Biochemist: The target is an archaeal PIN domain-containing protein, with this sequence: MKVLIESSAIIEYLKGNAKVKEIISNSEDFYVSTLTIFEVLLGKVEENKILDFLSAFNVIGLNKKDSIIASRIYKRLRDKGKLIGYFDILISAQAINRDLTLVTKDTDFLKVADEFNELKVALIT

The starting minibinder is: QRLRRKTSEEARRERELTRGMTPKQRRRYREDNELYPAFGLAPGSSSMSSEEKAAGQARFEAATAELRRKRNQ

Co-folded model of the target and the binder:
Amino acid sequence: MKVLIESSAIIEYLKGNAKVKEIISNSEDFYVSTLTIFEVLLGKVEENKILDFLSAFNVIGLNKKDSIIASRIYKRLRDKGKLIGYFDILISAQAINRDLTLVTKDTDFLKVADEFNELKVALIT
Amino acid sequence: QRLRRKTSEEARRERELTRGMTPKQRRRYREDNELYPAFGLAPGSSSMSSEEKAAGQARFEAATAELRRKRNQ
């Protein structure tokens, strides 16, 4: 299983969450989005230290296919009155496009998975 | 003043400061004020003892090393 670790799951990993540690330990590869790197760096955090930590992940950027998939997600959720934030939509698209399992504590991603069965979510509780 | 009493007052102030925040905003507040300092990741913190800084850094270095060991497998 290849996994995409987003902001809430990174925080849970740092807090010692056993489920996140197990998911990463059993994964084939683990990824982080450049969007997530940006999001983490908005915190009151020492840049060099957090970047060193994040360098252990395989980093993925946003490409043309991601944007196309994200637009489809956005329109579907909007039409159903289930719209979520732009970052969550873009991260969901990145996971779908690369067949990555998204690891998150944020239940907003389930709103995407309900409409797009291509999105696999490992929800952290 | 005892350290315990300062912690109680800080907890009350945190509740007041986070009143009206969305869940995401409250999570960011706790990350900035609790998590990152606990791992020695907060910029310019001078309130931590040398022992606290060393413990926080050790925890963070262990977490980083764990990920790197997994990546190299």

Structural biologist: All structures and effects on binding here are computed predictions, not measurements.

Biochemist: What happens with isoleucine in place of the binder's Leu41, lysine in place of Glu66 and glycine in place of Arg68?

Structural biologist: This variant is predicted to bind far more weakly than the start, and cannot be placed reliably. Originally, Leu41 rests against target Lys49, while Glu66 and Arg68 form salt bridges with target Lys21 and Asp52. Reversing one charge and deleting the other may explain the loss.

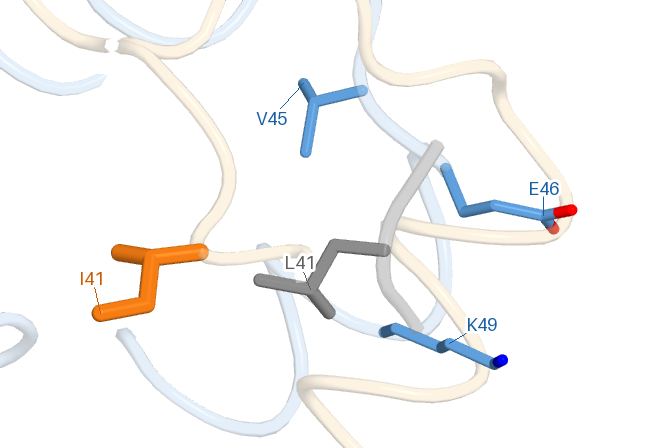
Isoleucine (orange) in place of Leu41 (gray), overlaid on the earlier pose near target Val45, Glu46 and Lys49 (blue). Only one of the repeated predictions is pictured each time, with dashes for its possible hydrogen bonds; the text counts only contacts that most of the models share.

Biochemist: And valine in place of Leu41, with alanine in place of Leu67?

Structural biologist: The calculation strongly disfavors them and gives no dependable pose. Leu67 sits among target Tyr13, Ile24, Phe30, Phe53, Ala56 and Phe57. Alanine would probably leave that hydrophobic pocket underfilled, though the valine may also cost something.

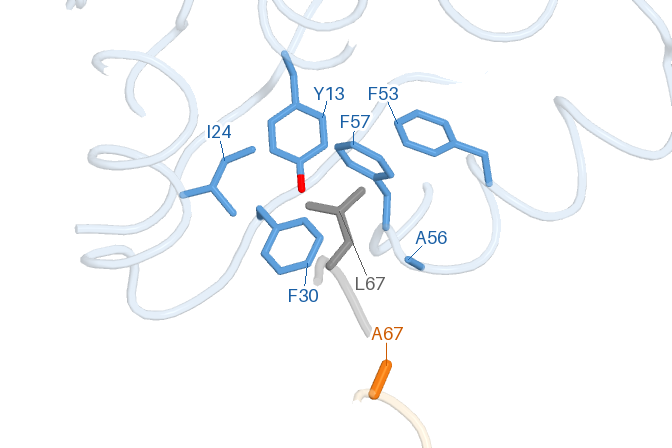
Alanine in place of Leu67, overlaid on the earlier pose among target Tyr13, Ile24, Phe30, Phe53 and Phe57.

Biochemist: What about glutamate in place of Asp32, glutamate in place of Phe60 and tyrosine in place of Lys70?

Structural biologist: They are predicted to be very damaging, leaving the new contacts unknown. Asp32 lies against target Gly43 and Lys44, Phe60 against target Leu14, Lys49 and Phe53, and Lys70 hydrogen-bonds to the target backbone at Ser25 and Ser27. A charge in Phe60's largely nonpolar site is one plausible cause.

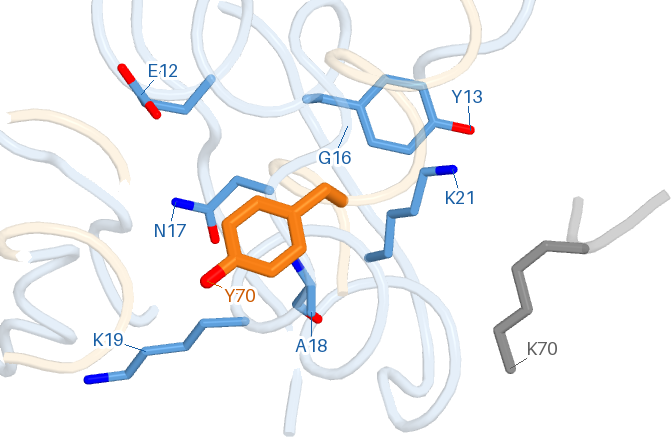
Tyrosine in place of Lys70, overlaid on the earlier pose, with target residues including Tyr13, Asn17 and Lys21.

Biochemist: Tyrosine in place of Arg68 and histidine in place of Arg71?

Structural biologist: That is expected to be a much weaker binder, with no trustworthy placement. Arg68 pairs with target Asp52, and Arg71 hydrogen-bonds to target Asn58 and the backbone from Ser55 to Phe57. Neither ring is likely to reproduce arginine's charge and far-reaching hydrogen bonds.

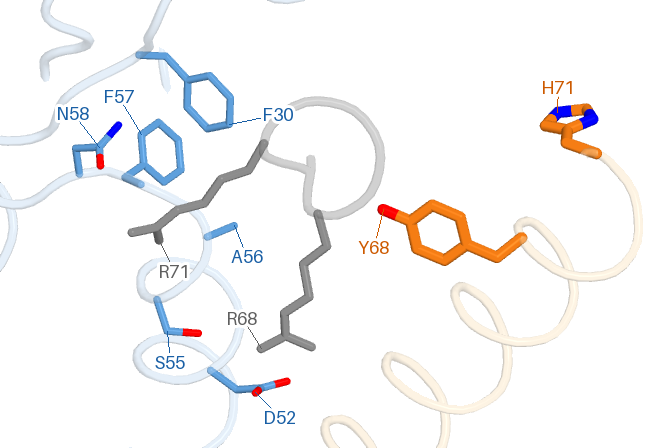
Tyrosine in place of Arg68 and histidine in place of Arg71, overlaid on the earlier pose near target Phe30, Asp52 and Ser55 to Asn58.

Biochemist: How about valine in place of Arg28 and tyrosine in place of Gly40?

Structural biologist: They are predicted to impair binding severely, and the pose becomes uncertain. Valine cannot make Arg28's hydrogen bonds to the target backbone at Glu39 and Leu42. Gly40 bonds to target Lys49 through its own backbone, in a loop that may need glycine's flexibility.

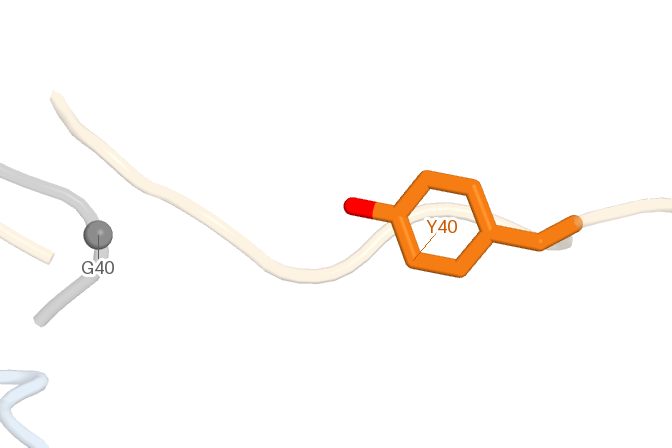
Tyrosine in place of Gly40, overlaid on the earlier pose, with no target residue near enough to draw.

Biochemist: And lysine in place of both Arg27 and Glu66?

Structural biologist: This is heavily disfavored by the calculation, again without a reliable complex. Arg27 has no lasting target contact, whereas Glu66 bonds to target Tyr13 and Lys21. Repulsion between Lys66 and target Lys21 would fit both this result and the first variant's.

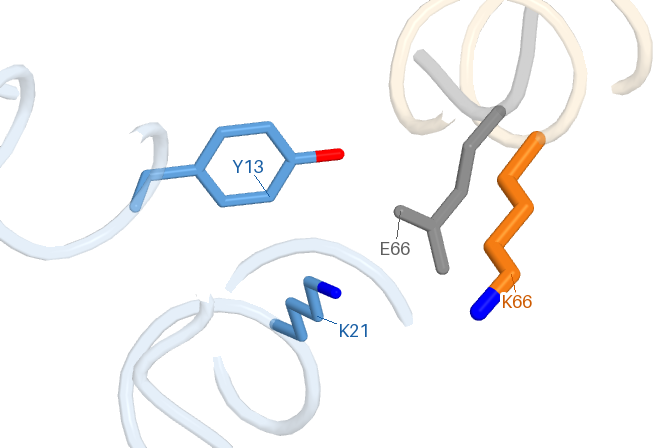
Lysine in place of Glu66, with target Tyr13 and Lys21.

Biochemist: What of aspartate in place of Leu35 and tyrosine in place of Phe60?

Structural biologist: Predicted binding is far weaker, with no settled pose, so the start remains the running best. Leu35 touches target Ile11, and Phe60 meets target Leu14 and Phe53. Both substitutions bring polar groups to greasy surfaces, where shedding water is probably costly.

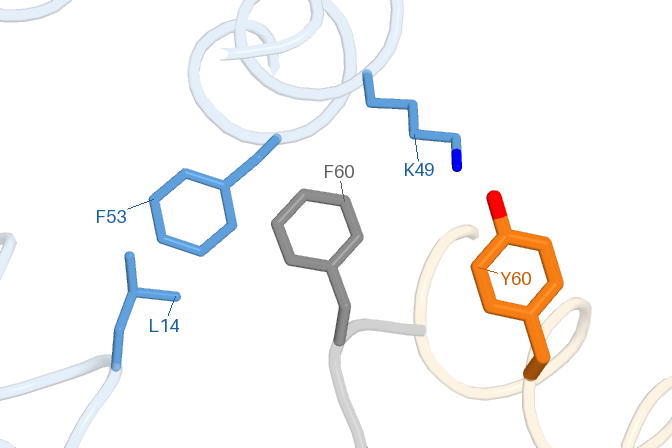
Tyrosine in place of Phe60, overlaid on the earlier pose beside target Leu14, Lys49 and Phe53.

Biochemist: Tyrosine in place of Asp32 and phenylalanine in place of Glu66?

Structural biologist: These are predicted to improve binding, and the variant becomes the running best. Where Asp32 met target Gly43 and Lys44, Tyr32 hydrogen-bonds to target Ser7 and lies against Ile11 and Val40. Phe66 trades glutamate's polar bonds for packing against target Tyr13, Lys21, Ile24 and Ser25. Either ring may help by covering nonpolar surface. Meanwhile, binder Arg28 exchanges its backbone partners for a salt bridge with target Asp106, and binder Lys24 gains one with target Asp108.

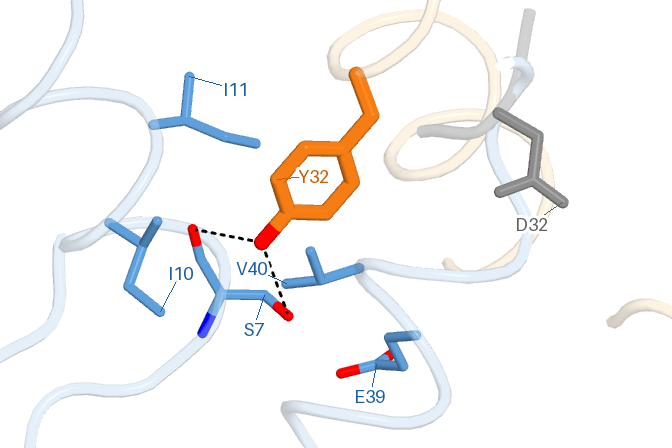
Tyrosine in place of Asp32, with the old binder overlaid on the new pose near target Ser7, Ile11 and Val40.

Biochemist: What about valine in place of Thr64, with glutamate back in place of Phe66?

Structural biologist: That is expected to be a weaker binder than the running best. Valine touches target Phe53 just as threonine does. Glu66 regains its hydrogen bond to target Tyr13 but gives up the ring's broad packing, which seems the likelier cause.

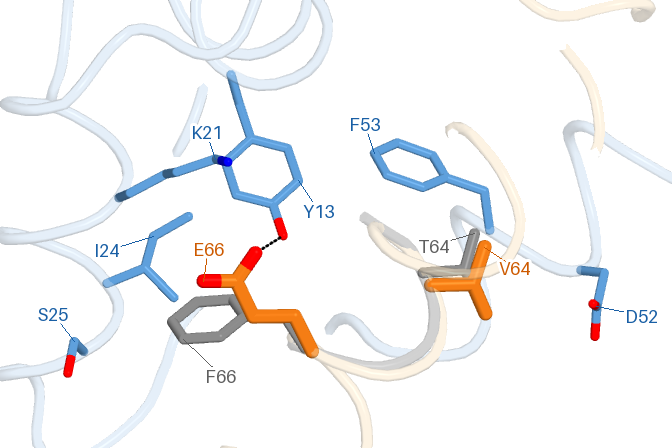
Valine in place of Thr64 and glutamate in place of Phe66, with target Tyr13, Lys21, Ile24 and Phe53.

Biochemist: And glutamine in place of Asn33, leucine in place of Phe39 and isoleucine in place of Ala42?

Structural biologist: The calculation favors them, and all three carry forward. Gln33 keeps the contacts with target Gly43 and Lys44, and Leu39 stays on target Leu14. Ile42 settles against target Lys44, which alanine only grazes. Binder Tyr36 also shifts from target Gly43 to Ile50, while Tyr32 loses its bond to the target's Ser7 backbone. Fuller packing may be the benefit, but no single substitution can take credit.

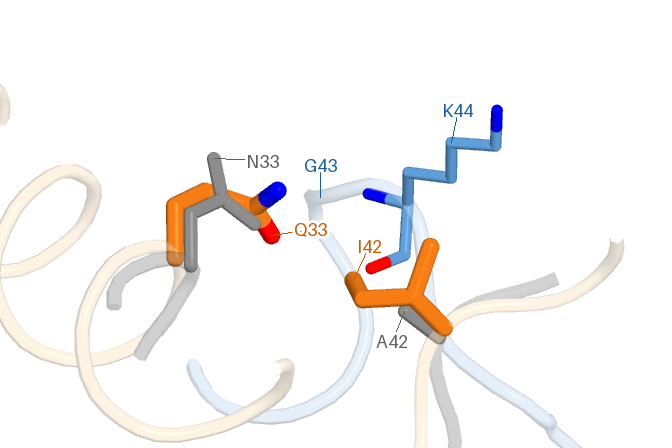
Glutamine in place of Asn33 and isoleucine in place of Ala42, beside target Gly43 and Lys44.

Biochemist: Leucine in place of Phe66 and tyrosine in place of Arg71?

Structural biologist: The pair is predicted to impair binding. Leu66 still reaches target Tyr13 and Lys21, but not Ser25. Tyr71 leans on target Ala56 without arginine's hydrogen bonds to Asn58 and the neighboring target backbone. Either loss could matter.

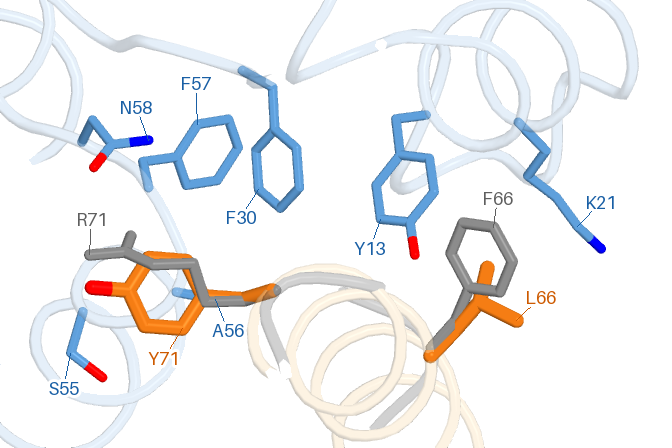
Leucine in place of Phe66 and tyrosine in place of Arg71, with target Tyr13, Lys21, Ala56 and Asn58.

Biochemist: How about glutamate in place of Arg59, aspartate in place of Glu61 and leucine in place of Ala63?

Structural biologist: They are predicted to be tolerated, with essentially no change, so the running best stands. Position 59 has no persistent contact either way. Asp61 gains a salt bridge with target Lys49, and Leu63 keeps alanine's contacts with target Tyr13 while adding Leu14. The contacts do not explain why no benefit follows.

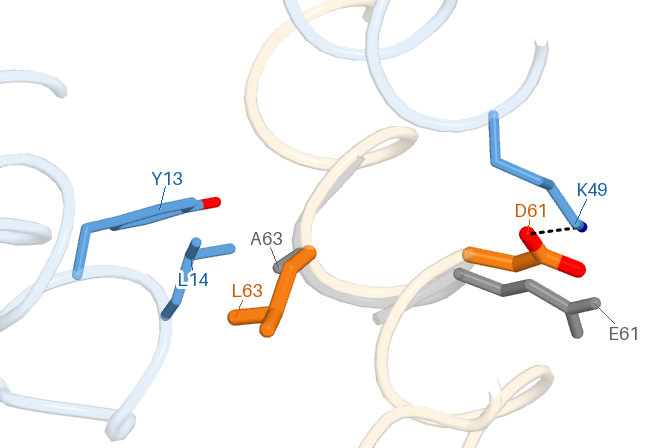
Aspartate in place of Glu61 and leucine in place of Ala63, with target Tyr13, Leu14 and Lys49.

Biochemist: And leucine in place of Ala11, with aspartate in place of Glu61?

Structural biologist: Predicted binding is about the same, and neither is kept. Binder position 11 stays out of steady contact. Asp61 again pairs with target Lys49, perhaps gaining little because water competes for both charges.

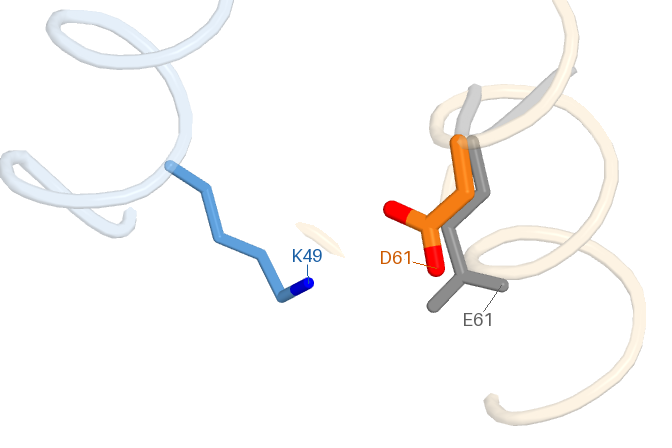
Aspartate in place of Glu61, beside target Lys49.

Biochemist: What about valine in place of Leu35 and leucine in place of Ala63?

Structural biologist: This variant is predicted to bind more tightly and becomes the running best. Leu35 touches target Ile11 and Leu14, whereas Val35 touches Leu14 and Lys15. Leu63 again adds target Leu14, and binder Arg28 gains a salt bridge with target Asp88. Both gains also appear in the earlier, neutral Leu63 variant, so the difference may lie in the valine or the combination.

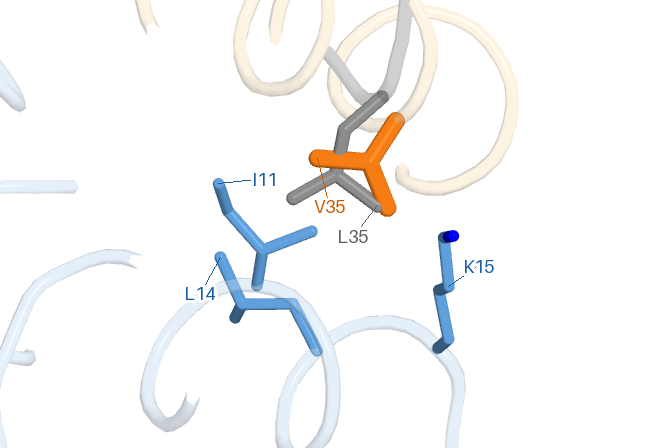
Valine in place of Leu35, with target Ile11, Leu14 and Lys15.

Biochemist: Valine in place of Glu31 and phenylalanine in place of Leu67?

Structural biologist: They are disfavored by the calculation. Position 31 keeps its contact with target Ile11. Phe67 occupies leucine's pocket but loses target Ala56; nearby, binder Phe66 loses target Ser25, and Arg71 its bond to the target's Phe57 backbone. The larger ring may be nudging the helix out of position.

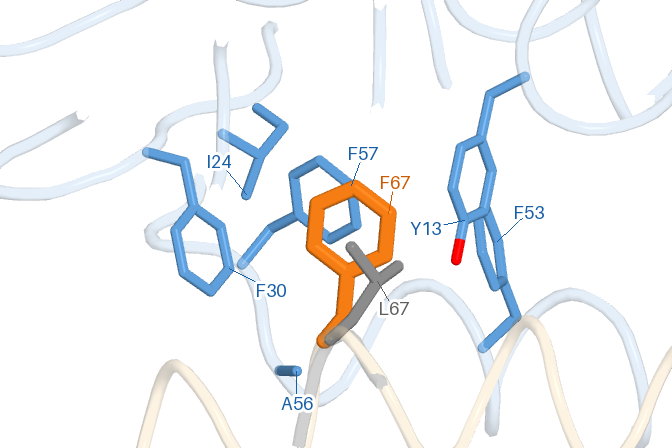
Phenylalanine in place of Leu67, among target Tyr13, Ile24, Phe30, Phe53, Ala56 and Phe57.

Biochemist: And tyrosine in place of Gln33, asparagine in place of Leu41 and leucine in place of Phe66?

Structural biologist: Together they are predicted to be highly damaging. Tyr33 touches target Lys44 but lacks glutamine's bond to its backbone. Asn41 loses leucine's backbone pairing with target Glu46 and only brushes Lys49, while Leu66 scarcely reaches target Tyr13. The binder's loop and the following helix both seem to loosen their hold.

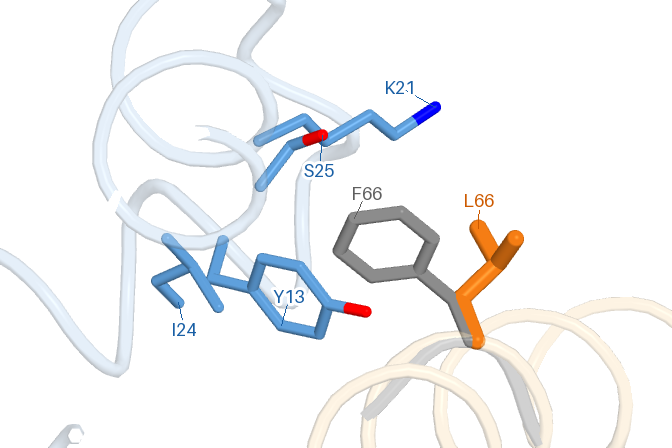
Leucine in place of Phe66, with target Tyr13, Lys21, Ile24 and Ser25.

Biochemist: What of aspartate in place of Pro37 and lysine in place of Ser46?

Structural biologist: These are predicted to be advantageous, and both are kept. Neither position contacts the target consistently, before or after, and binder Phe66 loses its contact with target Ile24. The contacts do not account for this gain.

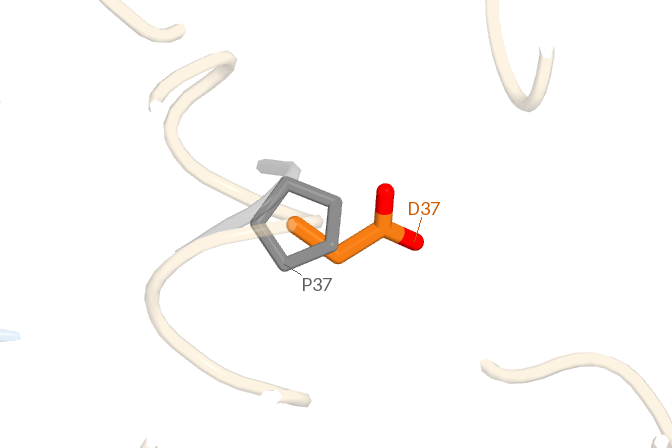
Aspartate in place of Pro37, with no target residue near enough to draw.

Biochemist: Which design is best overall?

Structural biologist: That last variant, which is expected to be a far stronger binder than the start: QRLRRKTSEEARRERELTRGMTPKQRRRYREYQEVYDALGLIPGSKSMSSEEKAAGQARFEALTAFLRRKRNQ

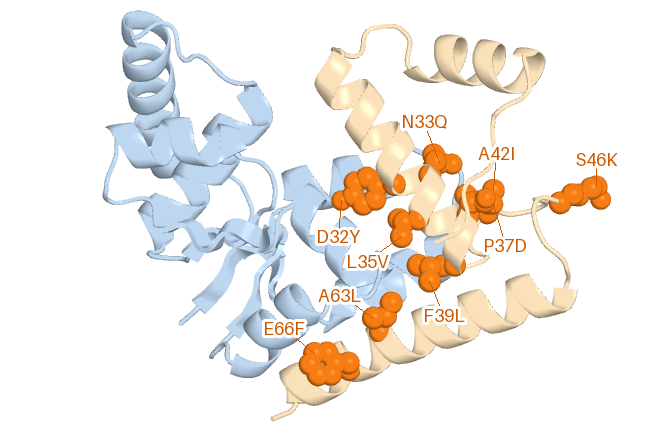
The final complex, with the target pale blue, the binder pale orange and side chains that differ from the start as orange spheres.

Biochemist: So what does this target want from a binder?

Structural biologist: The predictions favor well-fitted nonpolar side chains: binder Leu67 in the pocket around target Phe30 and Phe53, Phe66 against target Tyr13, and Val35, Leu39, Phe60 and Leu63 around target Leu14. Binder Tyr32 offers both a ring and a hydrogen bond to target Ser7.

Around these, they favor binder Lys24, Arg28 and Arg68 facing target aspartates, and hydrogen bonds to the target backbone from Gln33, Lys70, Arg71 and the main chain of Leu41.

They disfavor variants with alanine or phenylalanine at binder position 67, more polar residues at 60, lysine, glutamate or leucine instead of Phe66, or replacements for Leu41 or Arg71. Because the substitutions always come in groups, each of these preferences is an inference.